The target is the SUF system Fe-S cluster assembly protein from the Bacteroidota/Chlorobiota group.

Target sequence: MKTDSELQEIGEKIIGRICQIYDPEIPVNIYELGLIYDIQVSDECDVKIKMTLTSPNCPVAETLPIDVEEKVKEIEEVRNVNVDITFDPPWDKNMMSEEAKLELGML

Starting minibinder: GRSPEYWLKAPVDPRDAEQVRRRIRIARRMIQRLMREGLTGSDLYRRAARLFRRLLRLRRALNPEKFRHPRLRRRAAQ

Structure prediction before any mutation:
Amino acid sequence: MKTDSELQEIGEKIIGRICQIYDPEIPVNIYELGLIYDIQVSDECDVKIKMTLTSPNCPVAETLPIDVEEKVKEIEEVRNVNVDITFDPPWDKNMMSEEAKLELGML
Amino acid sequence: GRSPEYWLKAPVDPRDAEQVRRRIRIARRMIQRLMREGLTGSDLYRRAARLFRRLLRLRRALNPEKFRHPRLRRRAAQ
Repeated sequence: MKTDSELQEIGEKIIGRICQIYDPEIPVNIYELGLIYDIQVSDECDVKIKMTLTSPNCPVAETLPIDVEEKVKEIEEVRNVNVDITFDPPWDKNMMSEEAKLELGML
Repeated sequence: GRSPEYWLKAPVDPRDAEQVRRRIRIARRMIQRLMREGLTGSDLYRRAARLFRRLLRLRRALNPEKFRHPRLRRRAAQ
């Protein structure tokens, strides 16, 4: 069994890796863009990620979840990674971080 | 109110969470005004944006649990 502190550290590593992944058209990483809806880490270090895309017809719909899975899998402690795409709720530009909104001129 | 130059020069106590929150609101309004006026290429805009980013970092440092990442933890039942 992992402690809450150990799970917190793993969660922070997961988010750090996700922050390295950029949308191909928007110069903001996908975490700051607001595409990640949920990250769950079990005691066994199985990771479930619920995420969305900027639209249902996004041309990177097939590759972005794979990029997320592969980046998170690089973490030594992480066992299985499952990435689910959802559009409920639909992504909205107001889901971006304040820093992302500033960078894009949308604050 | 005070001028934009006043707010850009006014010191910020990095340990005062209420002051940091207030200064974020002021900087946001200044930036939004400059965007509406078409002045995003100005020195004033660049300085206000830099201050805003610093204030966001201070806010995160002062309350890391609130401004940590959105996530849920589930207990695995086996």

All structures here are predicted, and every change in binding is a computational model's assessment of them, not a measurement.

Q: In round 1, binder F52 rests against target E98 and L107, and binder R59 forms a salt bridge with E98. What does F52R+R59N do?

A: The calculation strongly disfavors it, so the starting design remains the reference, the best design so far. The variant cannot be placed reliably on the target. Putting a charge beside a leucine and removing a salt bridge could both hurt, but their effects are not separated.

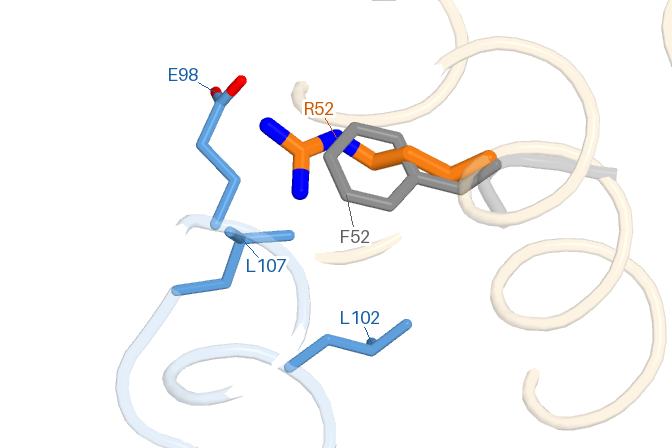
F52R, overlaid on the reference pose near target E98, L102 and L107, with the old side chain gray, the new one orange and target residues blue. Dashes in these pictures mark polar contacts in a single prediction; the text follows the consensus of the predictions, so the two can differ.

Q: Round 2 tries H69F+R71S. Binder H69 lies in a loop against target I15, while strand residue R71 grazes target D38 and I39. How does the pair fare?

A: It is neither favored nor disfavored, and the reference stays. The binder shifts, with F69 against target G11 and S71 just reaching I39. One small contact seems to replace another.

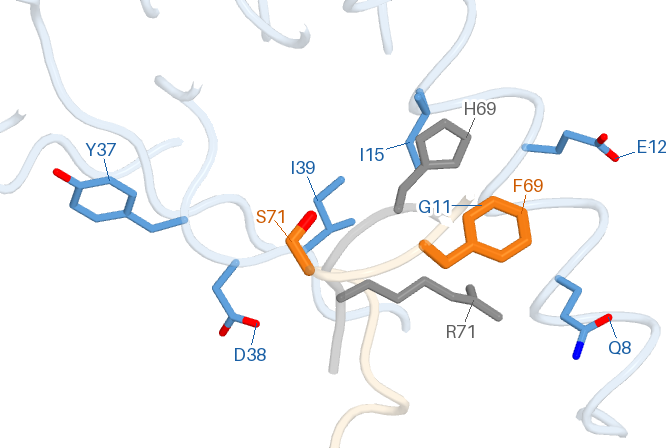
H69F+R71S near target G11, I15, D38 and I39.

Q: Round 3 makes R59K+A76D. Binder R59, in helix 3, pairs with target E98, and loop residue A76 brushes target D43. What follows?

A: The calculation is about indifferent, and neither mutation is kept. K59 and D76 have no lasting target contact, which suggests that this design can spare the R59 salt bridge.

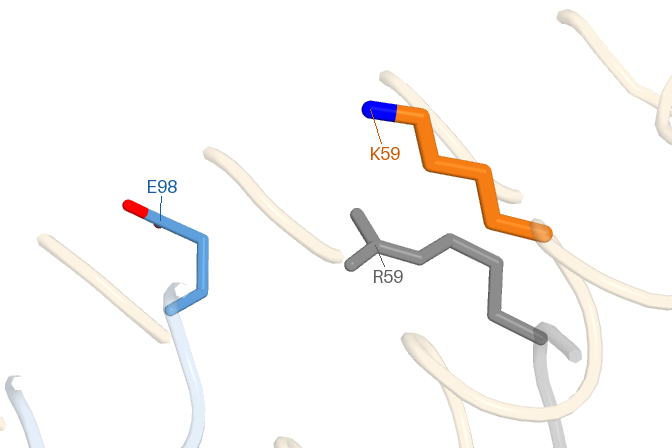
R59K beside target E98.

Q: Binder R28, in helix 2, forms a salt bridge with target E98 and leans on L107, while binder R71 skims target D38 and I39. What comes of R28Y+R71W in round 4?

A: The pair is heavily disfavored and dropped. No dependable pose emerges. Tyrosine cannot supply arginine's positive charge, a plausible cause, though the bulky tryptophan may contribute.

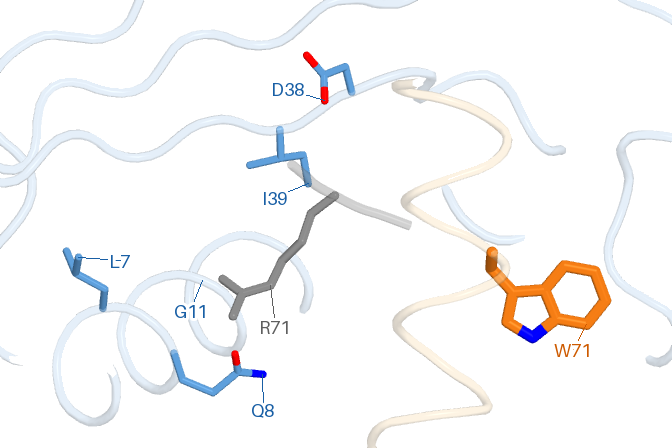
R71W, overlaid on the reference pose near target L7, Q8, D38 and I39.

Q: Round 5 brings Y45F+L72V. Binder Y45 lightly touches target L102, as binder L72 does target I39 and V41. Do these mutations matter?

A: The result is about level with the reference, which stays. F45 still only grazes L102, while V72 settles against target L7, G11, I15 and I39. Binder R60 gains a salt bridge to target E99, and binder R75 meets target V41. The added contacts bring no clear predicted benefit, for reasons that are not apparent.

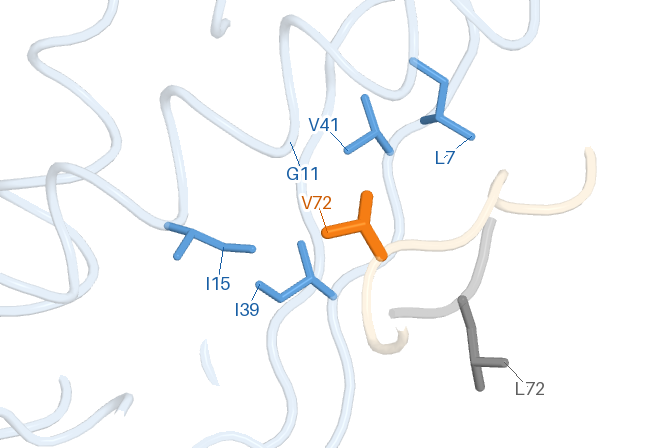
L72V among target L7, G11, I15 and I39, with the earlier binder overlaid on the new pose.

Q: What about R28Y+R73S in round 6? Binder R28 engages target E98 and L107, and strand residue R73 only just reaches target V41.

A: It is disfavored by a wide margin and discarded. Again the model finds no trustworthy placement. Since R28Y is shared with round 4 and R73 makes so little contact, suspicion falls on the loss of R28.

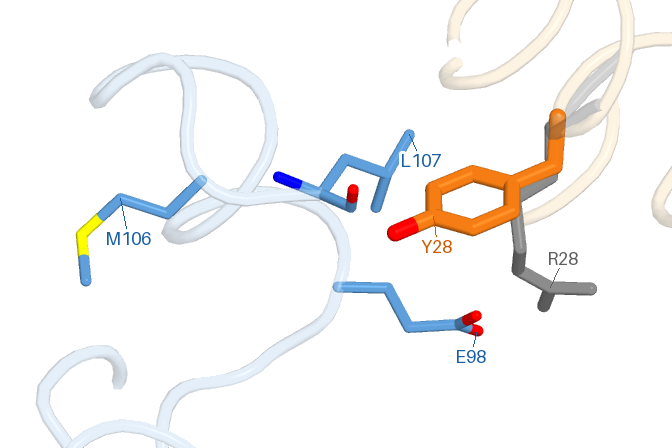
R28Y, overlaid on the reference pose beside target E98, M106 and L107.

Q: Round 7 tries R25D+R74L. Binder R25, in helix 2, has no stable target contact, and loop residue R74 brushes target V41. What is the outcome?

A: The calculation favors it, and it becomes the reference. D25 makes no steady contact either, but L74 nestles against target L7, Q8 and V41. Binder R60 gains a salt bridge to target E99, and binder H69 a hydrogen bond to target Q8. Binder R68 trades its salt bridge with target E12 for a backbone hydrogen bond to Y31. Leucine probably suits this largely nonpolar patch better than arginine, although an indirect effect of D25 cannot be excluded.

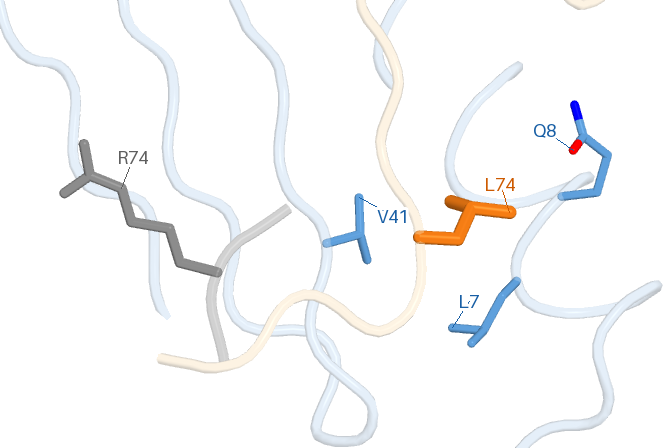
R74L near target L7, Q8 and V41, with the earlier binder overlaid on the new pose.

Q: Binder K9, in helix 1, makes no regular contact, while binder H69 now hydrogen-bonds to target Q8 and rests on I15. How does K9R+H69P do in round 8?

A: This variant is disfavored and left behind. R9 stays out of the interface, and P69 lies against target I15 and Y31. The bonds from binder R60 to target E99 and binder R68 to target Y31 disappear. Proline cannot donate a hydrogen bond and restricts the backbone, so it may distort the loop.

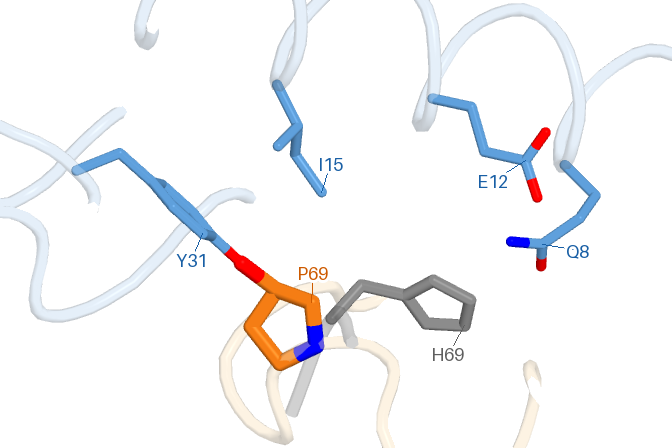
H69P near target Q8, E12, I15 and Y31.

Q: Round 9 makes R75P+A76S. Binder R75 forms salt bridges with target D4 and D43, touches L7 and hydrogen-bonds to the K2 backbone. Binder A76 rests on target Q40, and both binder residues bond backbone to backbone with target V41. What happens?

A: The calculation shows no real preference, so the reference holds. P75 sits against target L7, V41, S42 and D43, and S76 grazes target D4. Binder H69 moves its hydrogen bond from target Q8 to E12. The new packing may offset the lost polar bonds, which are often worth little when exposed to water.

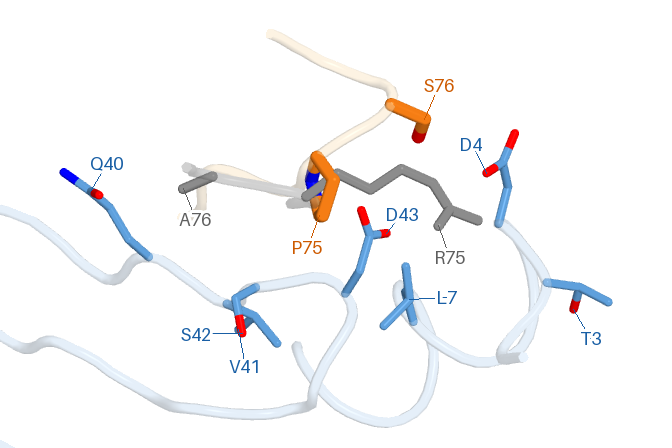
R75P+A76S near target D4, L7, Q40, V41 and D43.

Q: Round 10 combines P70G+R75P. Binder P70 scarcely reaches target Y31, while binder R75 contacts target K2, D4, L7, V41 and D43. How does this compare?

A: It is favored by the calculation, and both mutations join the reference. The pose changes: G70 makes a backbone hydrogen bond with target V41, and P75 has no persistent contact. Binder R60 switches from target E99 to E32. Binder E65 and F67 gain backbone hydrogen bonds to target Q8, while binder R68 and H69 lose their bonds to target Y31 and Q8.

Since R75P makes little difference alongside A76S, P70G or the combination is the likelier cause. Glycine offers flexibility and a backbone NH that proline lacks, which may help the binder lie along the target's strand.

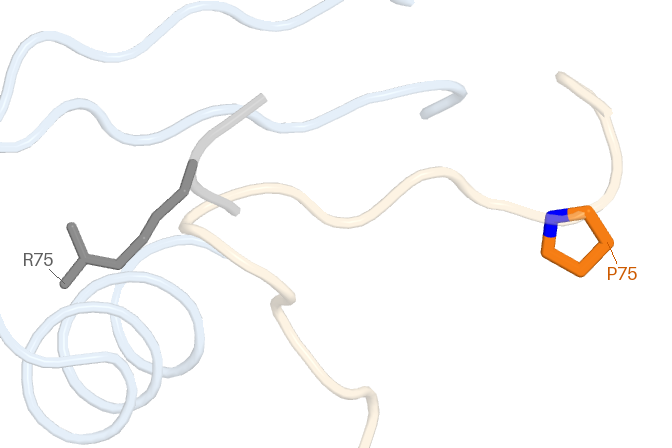
R75P, with the earlier binder overlaid on the new pose and no target residue near enough to draw.

Q: In this reference, binder H69 only skims target D4, L7 and V41, and binder R22, in helix 2, has no steady partner on the target. What does R22E+H69P do in round 11?

A: The calculation sharply disfavors it, leaving the reference unchanged. E22 finds no partner, P69 presses on target L7, and binder L74 loses a backbone hydrogen bond with target Y37. A stiffened loop may pull the following strand out of alignment, though the charge reversal could also matter.

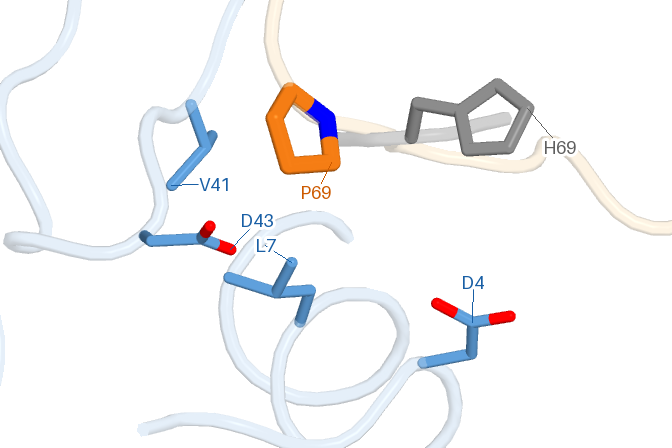
H69P near target D4, L7, V41 and D43.

Q: Round 12 tries I24V+H69P. Binder I24, in helix 2, brushes target E98, and binder H69 lightly touches target D4, L7 and V41. What results?

A: This pair is strongly disfavored too, and is not kept. V24 still brushes E98, and P69 again meets L7. Binder R71 leaves target Q40, and binder L74 loses its packing with target I36 and its backbone bond to Y37. H69P is never tested alone, but its poor showing with different partners points to the proline.

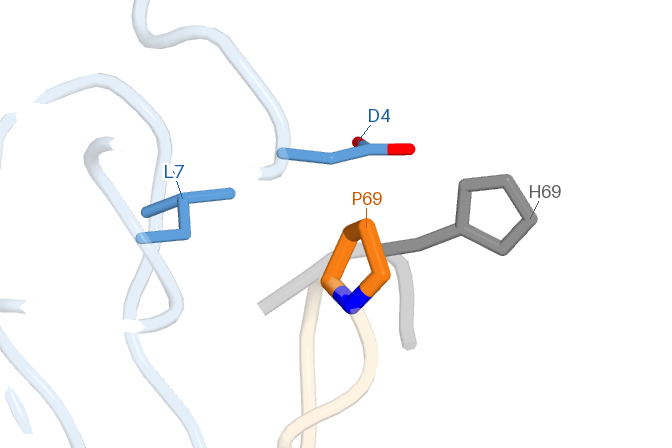
H69P beside target D4 and L7.

Q: Binder A49, in helix 3, sits against target L102, while binder R28 holds target E98 and L107. How is R28Y+A49L judged in round 13?

A: It is heavily disfavored, and the reference stands. As with every R28Y variant, no reliable complex is predicted. The missing salt bridge is again a likely cause, and leucine may also crowd a space that fits alanine.

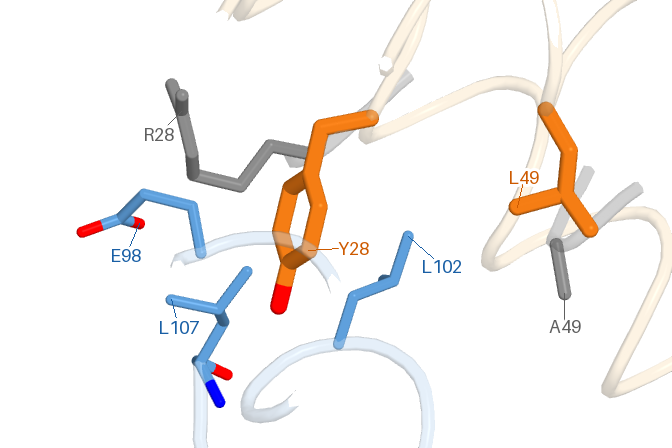
R28Y+A49L, overlaid on the reference pose near target E98, L102 and L107.

Q: Round 14 makes R28I+A77F. Binder R28 contacts target E98 and L107, and binder A77, near the chain's end, rests on target Y37. What is the effect?

A: The calculation disfavors it by a large margin, and it is set aside. F77 spreads across target Y37, D38, K50 and P89, while binder R60 and E65 gain bonds to target E99 and Y31. However, I28 has no lasting contact, binder I31 leaves target L102 and L107, and binder Q32 loses its hydrogen bond to the L107 backbone. Gains elsewhere apparently cannot make up for loosening helix 2.

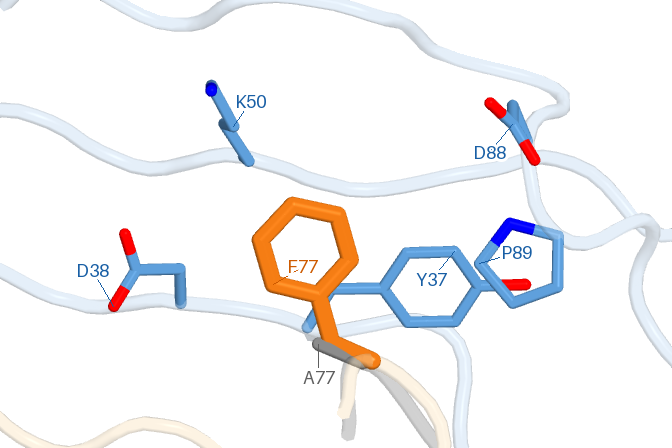
A77F near target Y37, D38, K50 and P89.

Q: Binder R71 now forms a salt bridge with target D38 and touches Q40. Binder L74 lies on target I36 and Y37, bonding to the Y37 backbone. What does round 15 show for R71T+L74Y?

A: The pair is disfavored and not carried forward. T71 keeps the Q40 contact but lacks the salt bridge. Y74 retains leucine's contacts and adds packing and a hydrogen bond with target Y31, while binder F52 loses touch with target L102. The lost charge pair may outweigh the additions, or the larger ring may nudge the binder out of place.

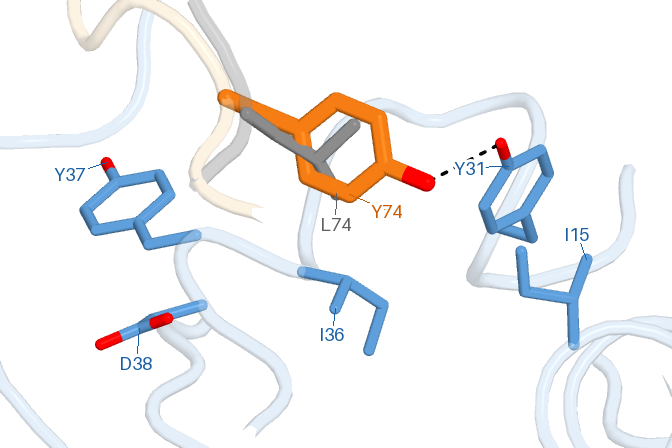
L74Y near target Y31, I36 and Y37.

Q: Round 16 tries R59K+H69I. Binder R59 pairs with target E98, and binder H69 grazes target D4, L7 and V41. Where does this lead?

A: It is strongly disfavored, so the reference is retained. K59 has no steady contact, and I69 only brushes target L7 and V41. The binder shifts, parting its R71 from target D38 and Q40 and breaking the backbone bond between its L72 and target I39. R59K is tolerated in round 3, so the branched isoleucine may be straining the loop, though R59 could matter more in this pose.

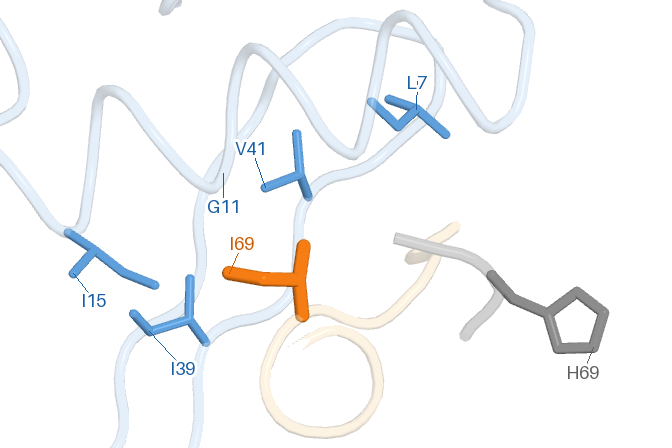
H69I near target L7, I39 and V41, with the earlier binder overlaid on the new pose.

Q: Which design comes out best overall?

A: The round 10 design, carrying R25D+P70G+R74L+R75P, is strongly favored over the start, and its interface is predicted with confidence.

Final sequence: GRSPEYWLKAPVDPRDAEQVRRRIDIARRMIQRLMREGLTGSDLYRRAARLFRRLLRLRRALNPEKFRHGRLRLPAAQ

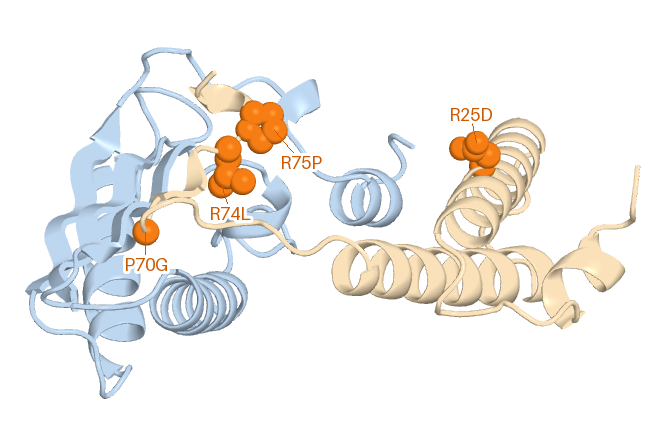
The whole final complex, with the target pale blue, the binder pale orange and the side chains that differ from the start as orange spheres.

Q: What does this target want from a binder?

A: The predictions favor a hold on two regions. At the target's C-terminal end, L102 and L107 take nonpolar side chains, supplied by binder I31, M35, A49 and F52, while binder Q32 hydrogen-bonds to the L107 backbone and binder L56 rests on target E98 and E99. Arginines meet the target's acidic residues: binder R28 and R59 pair with E98, R53 with E103, and R60 with E32. R28 looks the most important to keep, since every variant replacing it is strongly disfavored, although none changes it alone.

Around the target's strand from Y37 to V41, the predictions favor backbone pairing, from binder G70, L72 and L74 to target V41, I39 and Y37 respectively. The preferred binder has a flexible glycine at 70, an arginine at 71 facing target D38, and a nonpolar leucine at 74 against target I36 and Y37. Its aromatic F67 covers target Q8, G11, I15 and I39.

The predictions argue against tyrosine or isoleucine at binder position 28 and proline at 69, and against the pairs F52R+R59N, R71T+L74Y and R59K+H69I. They favor preserving the helix 2 contacts and the strand pairing over adding contacts with larger side chains.